The target is TolA, a cell envelope integrity inner membrane protein from Serratia.

Target sequence: MPLLRNATTALLAALSLTACHSNSPEPKRTGVAITDYYHDVTNAILTETIIKDSYYGQECSMSISLNRQGKVTDINNVKGFTPLCEAGMTAVFSAEIPAPPDEKTYATFKKLVIVFQPQRT

Starting antibody Fv, with heavy chain (HC) and light chain (LC) each numbered sequentially: VH: QVQLVQSGSELKKPGASVKVSCKASGYTSSFDSDHWVRQAPGQGLEWMGWIFIDSGELTYADDFKGRFVFSLDTSVSTAYLQISSLKAEDTAVYYCARNDFSPRTLQYWGQGTLVTVSS VL: DIVMTQSPLSLPVTPGEPASISCKSSQSLQLSDSSKKYLAWYLQKPGQSPQLLIYWGSDRASGVPDRFSGSGSGTDFTLKISRVEAEDVGVYYCKQTLVGSAFGQGTKLEIK

Folding the sequences together gives this model.
Amino acid sequence: MPLLRNATTALLAALSLTACHSNSPEPKRTGVAITDYYHDVTNAILTETIIKDSYYGQECSMSISLNRQGKVTDINNVKGFTPLCEAGMTAVFSAEIPAPPDEKTYATFKKLVIVFQPQRT
Amino acid sequence: QVQLVQSGSELKKPGASVKVSCKASGYTSSFDSDHWVRQAPGQGLEWMGWIFIDSGELTYADDFKGRFVFSLDTSVSTAYLQISSLKAEDTAVYYCARNDFSPRTLQYWGQGTLVTVSS
Amino acid sequence: DIVMTQSPLSLPVTPGEPASISCKSSQSLQLSDSSKKYLAWYLQKPGQSPQLLIYWGSDRASGVPDRFSGSGSGTDFTLKISRVEAEDVGVYYCKQTLVGSAFGQGTKLEIK
Repeated sequence: MPLLRNATTALLAALSLTACHSNSPEPKRTGVAITDYYHDVTNAILTETIIKDSYYGQECSMSISLNRQGKVTDINNVKGFTPLCEAGMTAVFSAEIPAPPDEKTYATFKKLVIVFQPQRT
Repeated sequence: QVQLVQSGSELKKPGASVKVSCKASGYTSSFDSDHWVRQAPGQGLEWMGWIFIDSGELTYADDFKGRFVFSLDTSVSTAYLQISSLKAEDTAVYYCARNDFSPRTLQYWGQGTLVTVSS
Repeated sequence: DIVMTQSPLSLPVTPGEPASISCKSSQSLQLSDSSKKYLAWYLQKPGQSPQLLIYWGSDRASGVPDRFSGSGSGTDFTLKISRVEAEDVGVYYCKQTLVGSAFGQGTKLEIK
């Protein structure tokens, strides 16, 4: 998995979902704040993401901003398959993203690029 | 305070076109969407679709794919609904509405624009 | 496409008494592992634009009196008014906020 590195570097999270996922795996805590927070953000968003059969093979990308409390304050540069983008924006708005644990983690995650890319296995 | 002010009522003949405007002021968020909602006389609310203010990306509800076109002029903070090839059944009040990004609900509503289509 | 069905469609109520409106969806408005409930309630008073009452299934919008409450989960949601007042007359709509958007048919609340 690529590591998220900065406020200006894209978070290239490939959200590869099958149509019938009901549970996210529970990741083990690594003790590395940035790695653990990446999983927290990803899982929070995936929990609210609906994937329909027509979304497979499609892509939506968007830029999001988080504040220090983990609240989404902006979504822009939305591009891709419109129904998937609507589902992705809904998921981002609905996600219960925890507060970044420290200022270094916040500085890394305050601006993200998210790519929804559902794939069949 | 967010306010949505719509253009005035329209009286049209079948086959004509109409363009309803919705001017927004007092924005508090950078990623609003404009929704259009129809209400025929004595009937309930029908969601027609939305257009994203910053990107222009849009979705039409299935019953509104075709003669209904959403557009934006961001230089004057105005969304538009254009209806072509008007039919008598298009007689309705048309509302614009905007969501607050936080709850993703229709928090702000325009006053409505009555479009009457009659021969 | 998610179909929203309200009942009753007409609701005559004596002032001071409670009222209850049901809204059912053709699909769950609550995802697995999520506590979020993708449902809102609106009131359209006579001659007015609709106004938001409830979002996320149970959260009251700003300025909405606490006699209004929303509850439910999955496919079944309820709006309750603990003590109906004359100003509460109008048509109540539920609306899903999950994917796309759909209103229920409306429930006309009247004072009898």

All structures and binding effects described here are computed predictions, not measurements.

## Mutant 1: LC Asp33 and Val99

Changing LC Asp33 to Gly and LC Val99 to Asp strengthens predicted binding. In CDR-L3, Val99 only grazes target Ile50, whereas Asp99 forms a salt bridge with target Lys52. LC position 33 has little contact before or after, so the new charge pair is the likelier cause, although neither substitution is tested alone. This mutant becomes the running best.

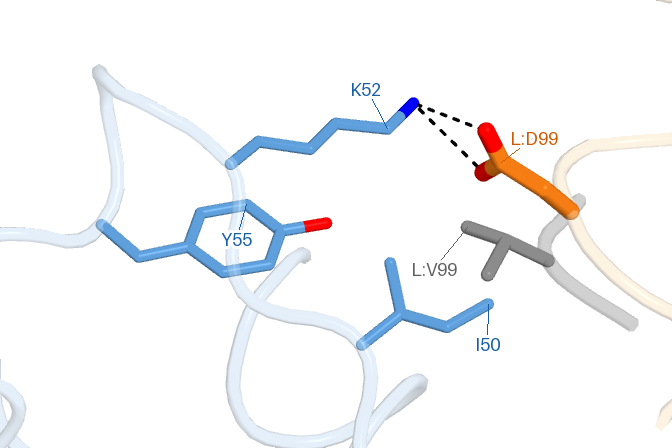
LC Val99 (gray) to Asp (orange), with target Ile50, Lys52 and Tyr55 in blue. Dashes in these pictures mark polar contacts in a single prediction; the discussion ignores those that don't recur across predictions.

## Mutant 2: HC Phe31, Glu57 and Arg104, LC Leu31

This mutant combines HC Phe31 to Ile, HC Glu57 to Phe, HC Arg104 to Phe and LC Leu31 to Met. It outperforms the running best in silico, and all four are kept.

The pose shifts. In CDR-H2, position 57 trades a hydrogen bond to target Thr82 for packing across Val78, Thr82, Cys85 and Met89. HC Ile31 retains target Ile75 and Phe93, exchanging Met89 for Val72 and Thr73. HC Phe104 rests against target Glu86, giving up the arginine's salt bridge there and its hydrogen bond to Thr90, while LC Met31 adds target Thr49. Greater nonpolar burial may outweigh the lost polar bonds, but no single substitution can claim the gain.

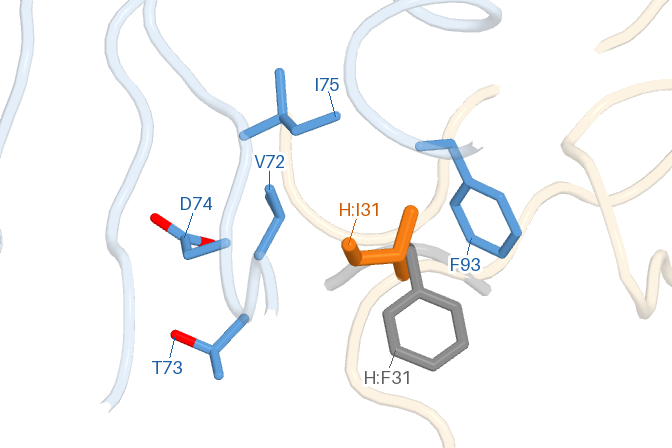
HC Phe31 to Ile beside target Val72, Thr73, Ile75 and Phe93, with the old binder laid onto the new pose.

## Mutant 3: HC Ile53

HC Ile53 to Val leaves predicted binding about the same. Neither side chain makes a lasting contact with TolA, so the missing carbon probably matters little. The running best keeps Ile53.

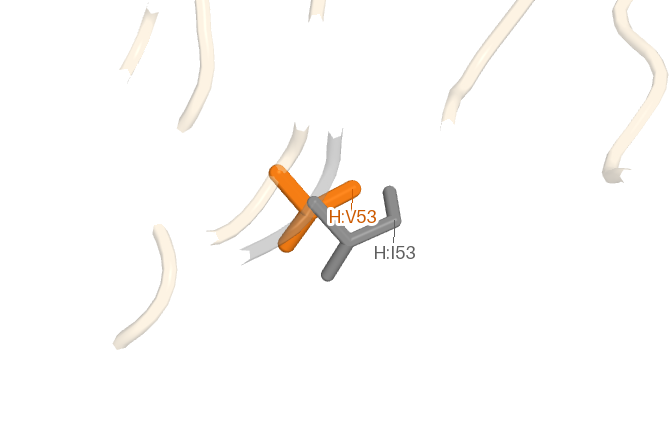
HC Ile53 to Val, with no target residue near enough to draw.

## Mutant 4: HC Phe57 and LC Gly100

With HC Phe57 to Tyr and LC Gly100 to His, predicted binding is weaker, and neither is retained. HC Tyr57 still meets target Val78 and Met89 but loses Thr82 and Cys85. LC His100 adds a hydrogen bond to target Glu86, yet HC Trp50 and Thr59 both lose their contacts with that glutamate. Either the added hydroxyl or the bulk replacing glycine may disturb this closely fitted region.

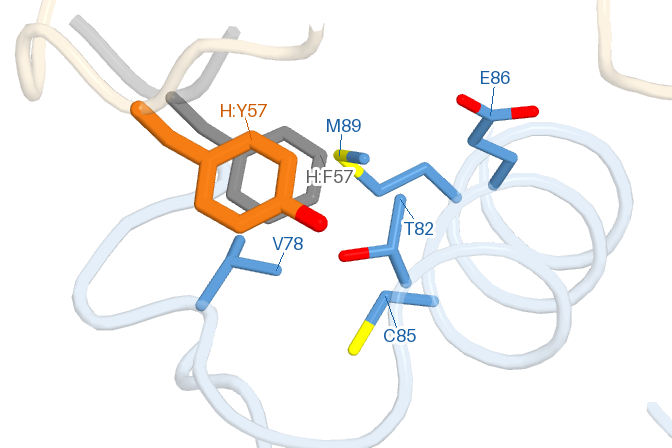
HC Phe57 to Tyr, with target Val78, Thr82, Cys85, Glu86 and Met89.

## Mutant 5: HC Ser30 and Ile31

HC Ser30 to Thr and HC Ile31 to Val together make no appreciable difference in silico. Thr30 packs against target Thr73 where serine hydrogen-bonds to its backbone. The shorter Val31 keeps target Phe93 but loses Val72, Thr73 and Ile75, which suggests that this part of CDR-H1 tolerates small changes. The running best stands.

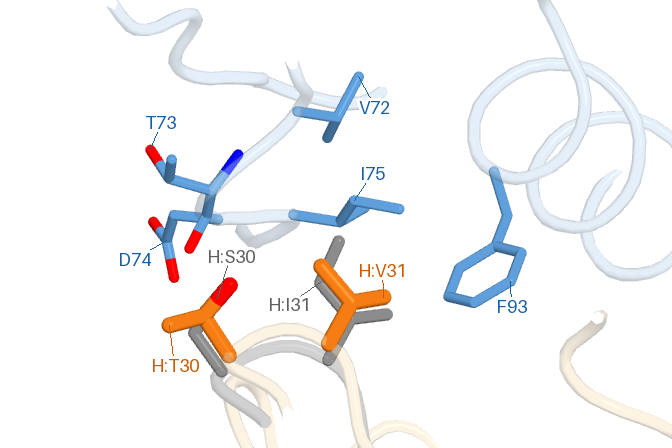
HC Ser30 to Thr and Ile31 to Val, near target Val72, Thr73, Ile75 and Phe93.

## Mutant 6: LC Thr97

LC Thr97 to His gives stronger predicted binding and is carried forward. Both residues merely brush target Thr90, so direct contact does not explain the gain. Elsewhere, HC Phe52 picks up target Phe93 and HC Phe57 picks up target Glu86, while HC Ile31, Pro103 and Phe104 shed some packing. The effect may be an indirect resettling of the loops.

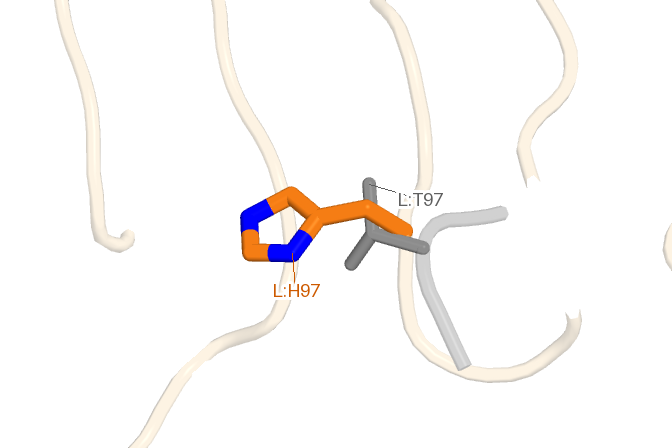
LC Thr97 to His, with no target residue close enough to show.

## Mutant 7: HC Ile31 and Leu58, LC Ser34

The combination of HC Ile31 to Leu, HC Leu58 to Arg and LC Ser34 to Asp underperforms badly in silico and is dropped. The complex cannot be modelled reliably, so the new contacts are unknown. In the running best, HC Ile31 lies against target Thr73 and Phe93, HC Leu58 is peripheral, and LC Ser34 hydrogen-bonds to target Glu48. An aspartate could repel that glutamate, but this is only one possible cause.

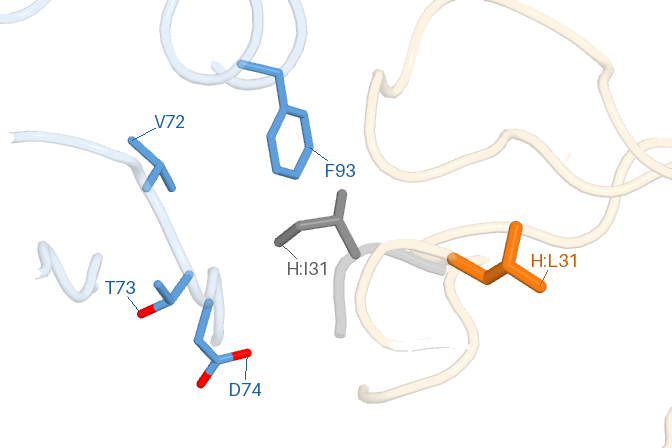
HC Ile31 to Leu, laid onto the earlier pose beside target Val72, Thr73, Asp74 and Phe93.

## Mutant 8: LC Met31 and Tyr38

LC Met31 to Leu with LC Tyr38 to Arg weakens predicted binding, so both are set aside. Leu31 covers target Glu48 and Ile50 just as methionine does. Arg38 forms a salt bridge with target Glu48 and a hydrogen bond to its backbone, but abandons Ser94, and HC Trp50 loses its hydrogen bond to target Glu86. The new charge pair apparently does not repay these losses.

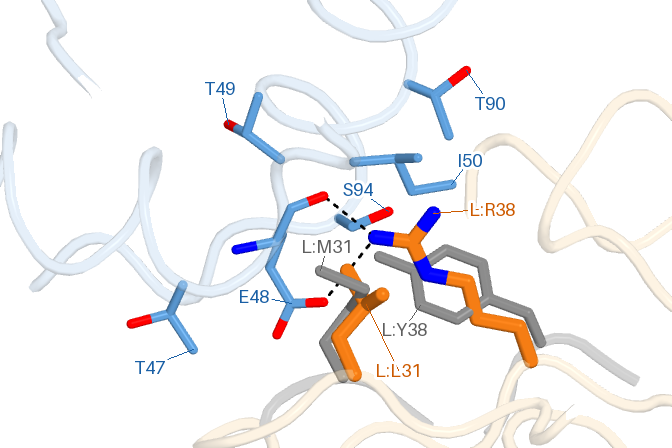
LC Tyr38 to Arg and Met31 to Leu, with target residues including Glu48, Ile50 and Ser94.

## Mutant 9: LC Tyr38 and Trp56

A mutant carrying LC Tyr38 to His and LC Trp56 to Thr roughly matches the running best in silico and does not replace it. Both positions lose target Ser94, although His38 preserves the hydrogen bond to target Glu48. LC Lys36 moves its packing onto target Ser94 and HC Phe104 gains target Thr90, which may compensate. A smaller polar ring seems adequate at LC position 38.

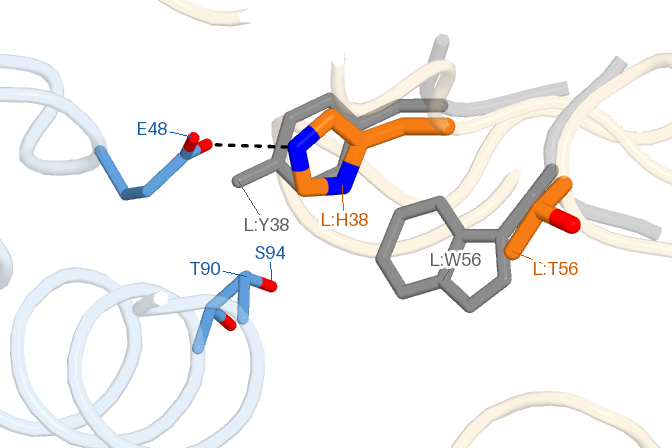
LC Tyr38 to His and Trp56 to Thr, with target Glu48, Thr90 and Ser94.

## Mutant 10: HC Phe57 and LC Met31

After HC Phe57 to Leu and LC Met31 to Tyr, predicted binding is much weaker, and the pair is discarded. No trustworthy pose emerges. Leucine may be too small for the surface that HC Phe57 covers between target Val78 and Met89, or tyrosine too bulky beside target Glu48 and Ile50. This mutant cannot separate the two explanations.

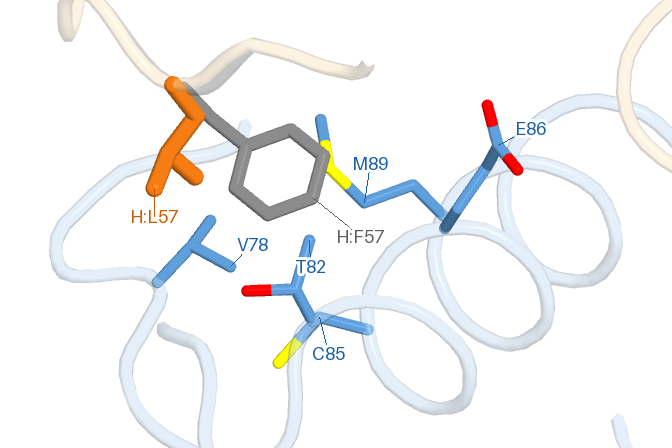
HC Phe57 to Leu, laid onto the earlier pose with target Val78, Thr82, Cys85, Glu86 and Met89.

## Mutant 11: HC Phe52, Asp54 and Asn99

Here the substitutions are HC Phe52 to Tyr, HC Asp54 to Gly and HC Asn99 to Ala. The mutant outperforms the running best in silico and takes its place.

Tyr52 keeps the ring's packing against target Ile75, Met89 and Phe93 and adds a hydrogen bond to the Ile75 backbone. Gly54 removes a negative charge close to target Asp74. HC position 99 has no stable target contact in either form, though HC Phe104 in the same loop gains target Thr90. Both the added bond and the relieved repulsion plausibly help, in unknown shares.

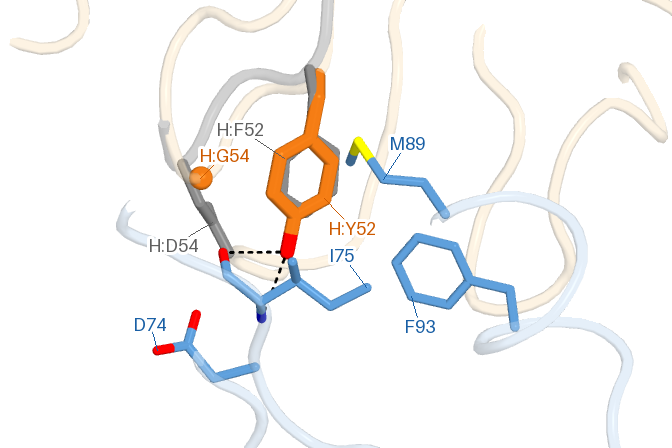
HC Phe52 to Tyr and Asp54 to Gly, with target Asp74, Ile75, Met89 and Phe93.

## Mutant 12: HC Phe101 and LC Tyr38

Pairing HC Phe101 to Trp with LC Tyr38 to Ile sharply weakens predicted binding, and neither is kept. Both new side chains lack steady contact with TolA. HC Phe101 only skims target Val72, whereas LC Tyr38 hydrogen-bonds to target Glu48 and Ser94, which an isoleucine side chain cannot do. That loss is the more evident explanation, though the larger tryptophan may also disturb CDR-H3.

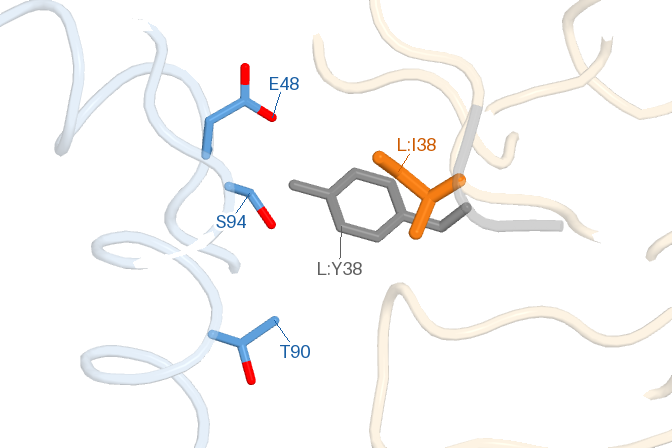
LC Tyr38 to Ile, with target Glu48, Thr90 and Ser94.

## Mutant 13: HC Phe104

HC Phe104 to Asn is essentially neutral in silico. Contact at this position moves from target Thr90 to Phe93. HC Tyr52 loses target Phe93 as HC Trp50 gains it, and HC Phe101 reaches target Val92. The packing seems to redistribute without needing a ring here. The running best retains Phe104.

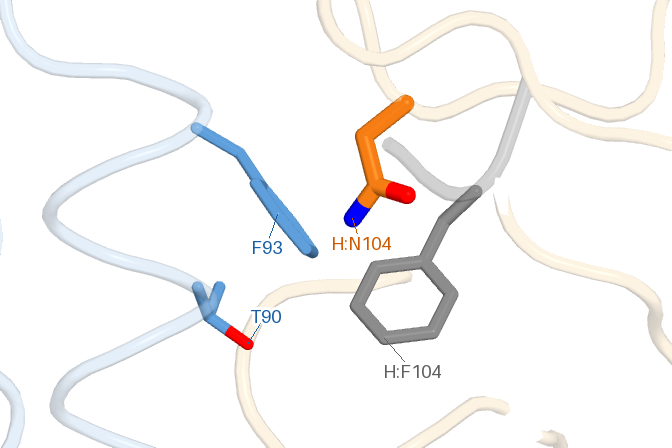
HC Phe104 to Asn, with target Thr90 and Phe93.

## Mutant 14: HC Tyr52, LC Gly33 and Gly100

HC Tyr52 to Ser, LC Gly33 to Phe and LC Gly100 to Ile produce a mutant that underperforms by a wide margin in silico and is not adopted. Ser52 loses the hydrogen bond and the ring's packing, leaving only a faint contact with target Met89. Neither LC substitution gains substantial contact. The missing tyrosine probably matters, although replacing glycines could also strain the LC loops.

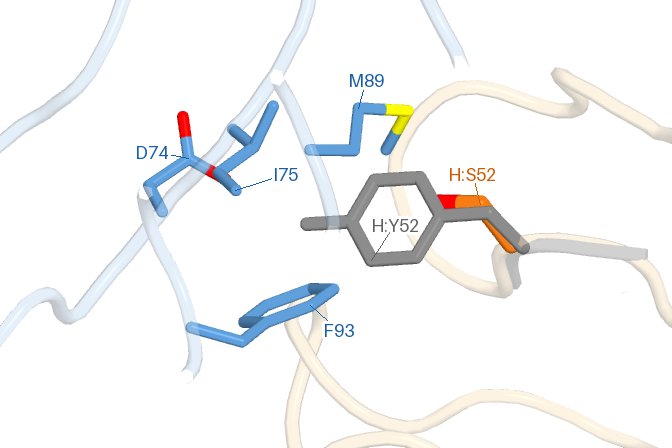
HC Tyr52 to Ser, with target Asp74, Ile75, Met89 and Phe93.

## Mutant 15: HC Tyr52 and Phe57, LC Met31 and Gly100

This mutant carries HC Tyr52 to Leu, HC Phe57 to Tyr, LC Met31 to Arg and LC Gly100 to Leu. Predicted binding is far weaker, so the running best is unchanged.

HC Leu52 scarcely reaches the tyrosine's partners, and HC Tyr57 again holds only target Val78 and Met89. LC Arg31 leaves target Glu48 and bonds to the Thr49 backbone, while LC Leu100 rests against target Glu86. These new contacts appear unable to offset the poorer fit of CDR-H2.

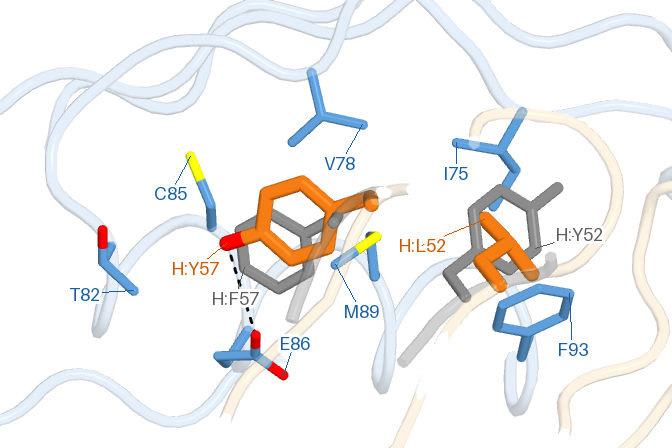
HC Phe57 to Tyr and Tyr52 to Leu, with target residues including Ile75, Val78, Met89 and Phe93.

## What the predictions favor

Mutant 11 is the overall best, with far stronger predicted binding than the starting design. It accumulates HC Ile31, Tyr52, Gly54, Phe57, Ala99 and Phe104 with LC Met31, Gly33, His97 and Asp99, and its interface is modelled with confidence.

Final sequence: VH: QVQLVQSGSELKKPGASVKVSCKASGYTSSIDSDHWVRQAPGQGLEWMGWIYIGSGFLTYADDFKGRFVFSLDTSVSTAYLQISSLKAEDTAVYYCARADFSPFTLQYWGQGTLVTVSS VL: DIVMTQSPLSLPVTPGEPASISCKSSQSLQMSGSSKKYLAWYLQKPGQSPQLLIYWGSDRASGVPDRFSGSGSGTDFTLKISRVEAEDVGVYYCKQHLDGSAFGQGTKLEIK

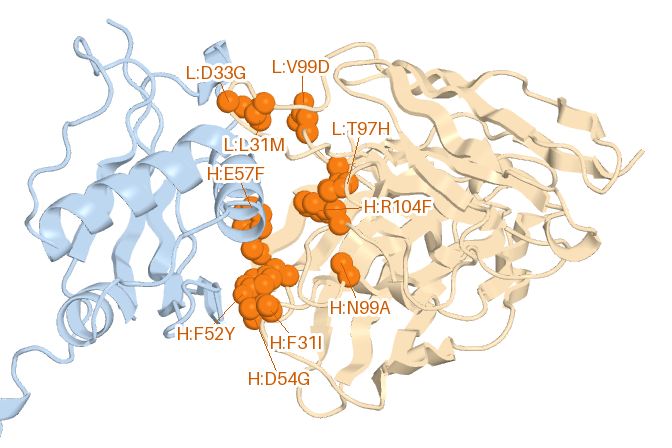
The final complex, with TolA pale blue, the binder pale orange and side chains that differ from the start as orange spheres.

The predictions favor an aromatic CDR-H2 over the largely nonpolar surface around target Met89. Tyrosine suits HC position 52, where it can bond to the backbone of target Ile75, while phenylalanine suits HC position 57. Beside them, HC Trp50 and Thr59 hydrogen-bond to target Glu86, and a β-branched residue at HC position 31 covers target Phe93.

On the LC, the favored contacts are more polar. Asp99 pairs with target Lys52, Lys36 pairs with target Glu96, and both Ser34 and a polar ring at position 38, Tyr or His, bond to target Glu48. LC Met31 and Leu98 supply nonpolar packing against target Ile50.

HC positions 53 and 104 appear to allow some latitude. The predictions argue against nonaromatic residues at HC positions 52 and 57, Arg or Ile at LC position 38, bulk in place of LC Gly100, and acidic side chains beside target Asp74 or Glu48. Each of these cautions is inferred from mutants with several substitutions.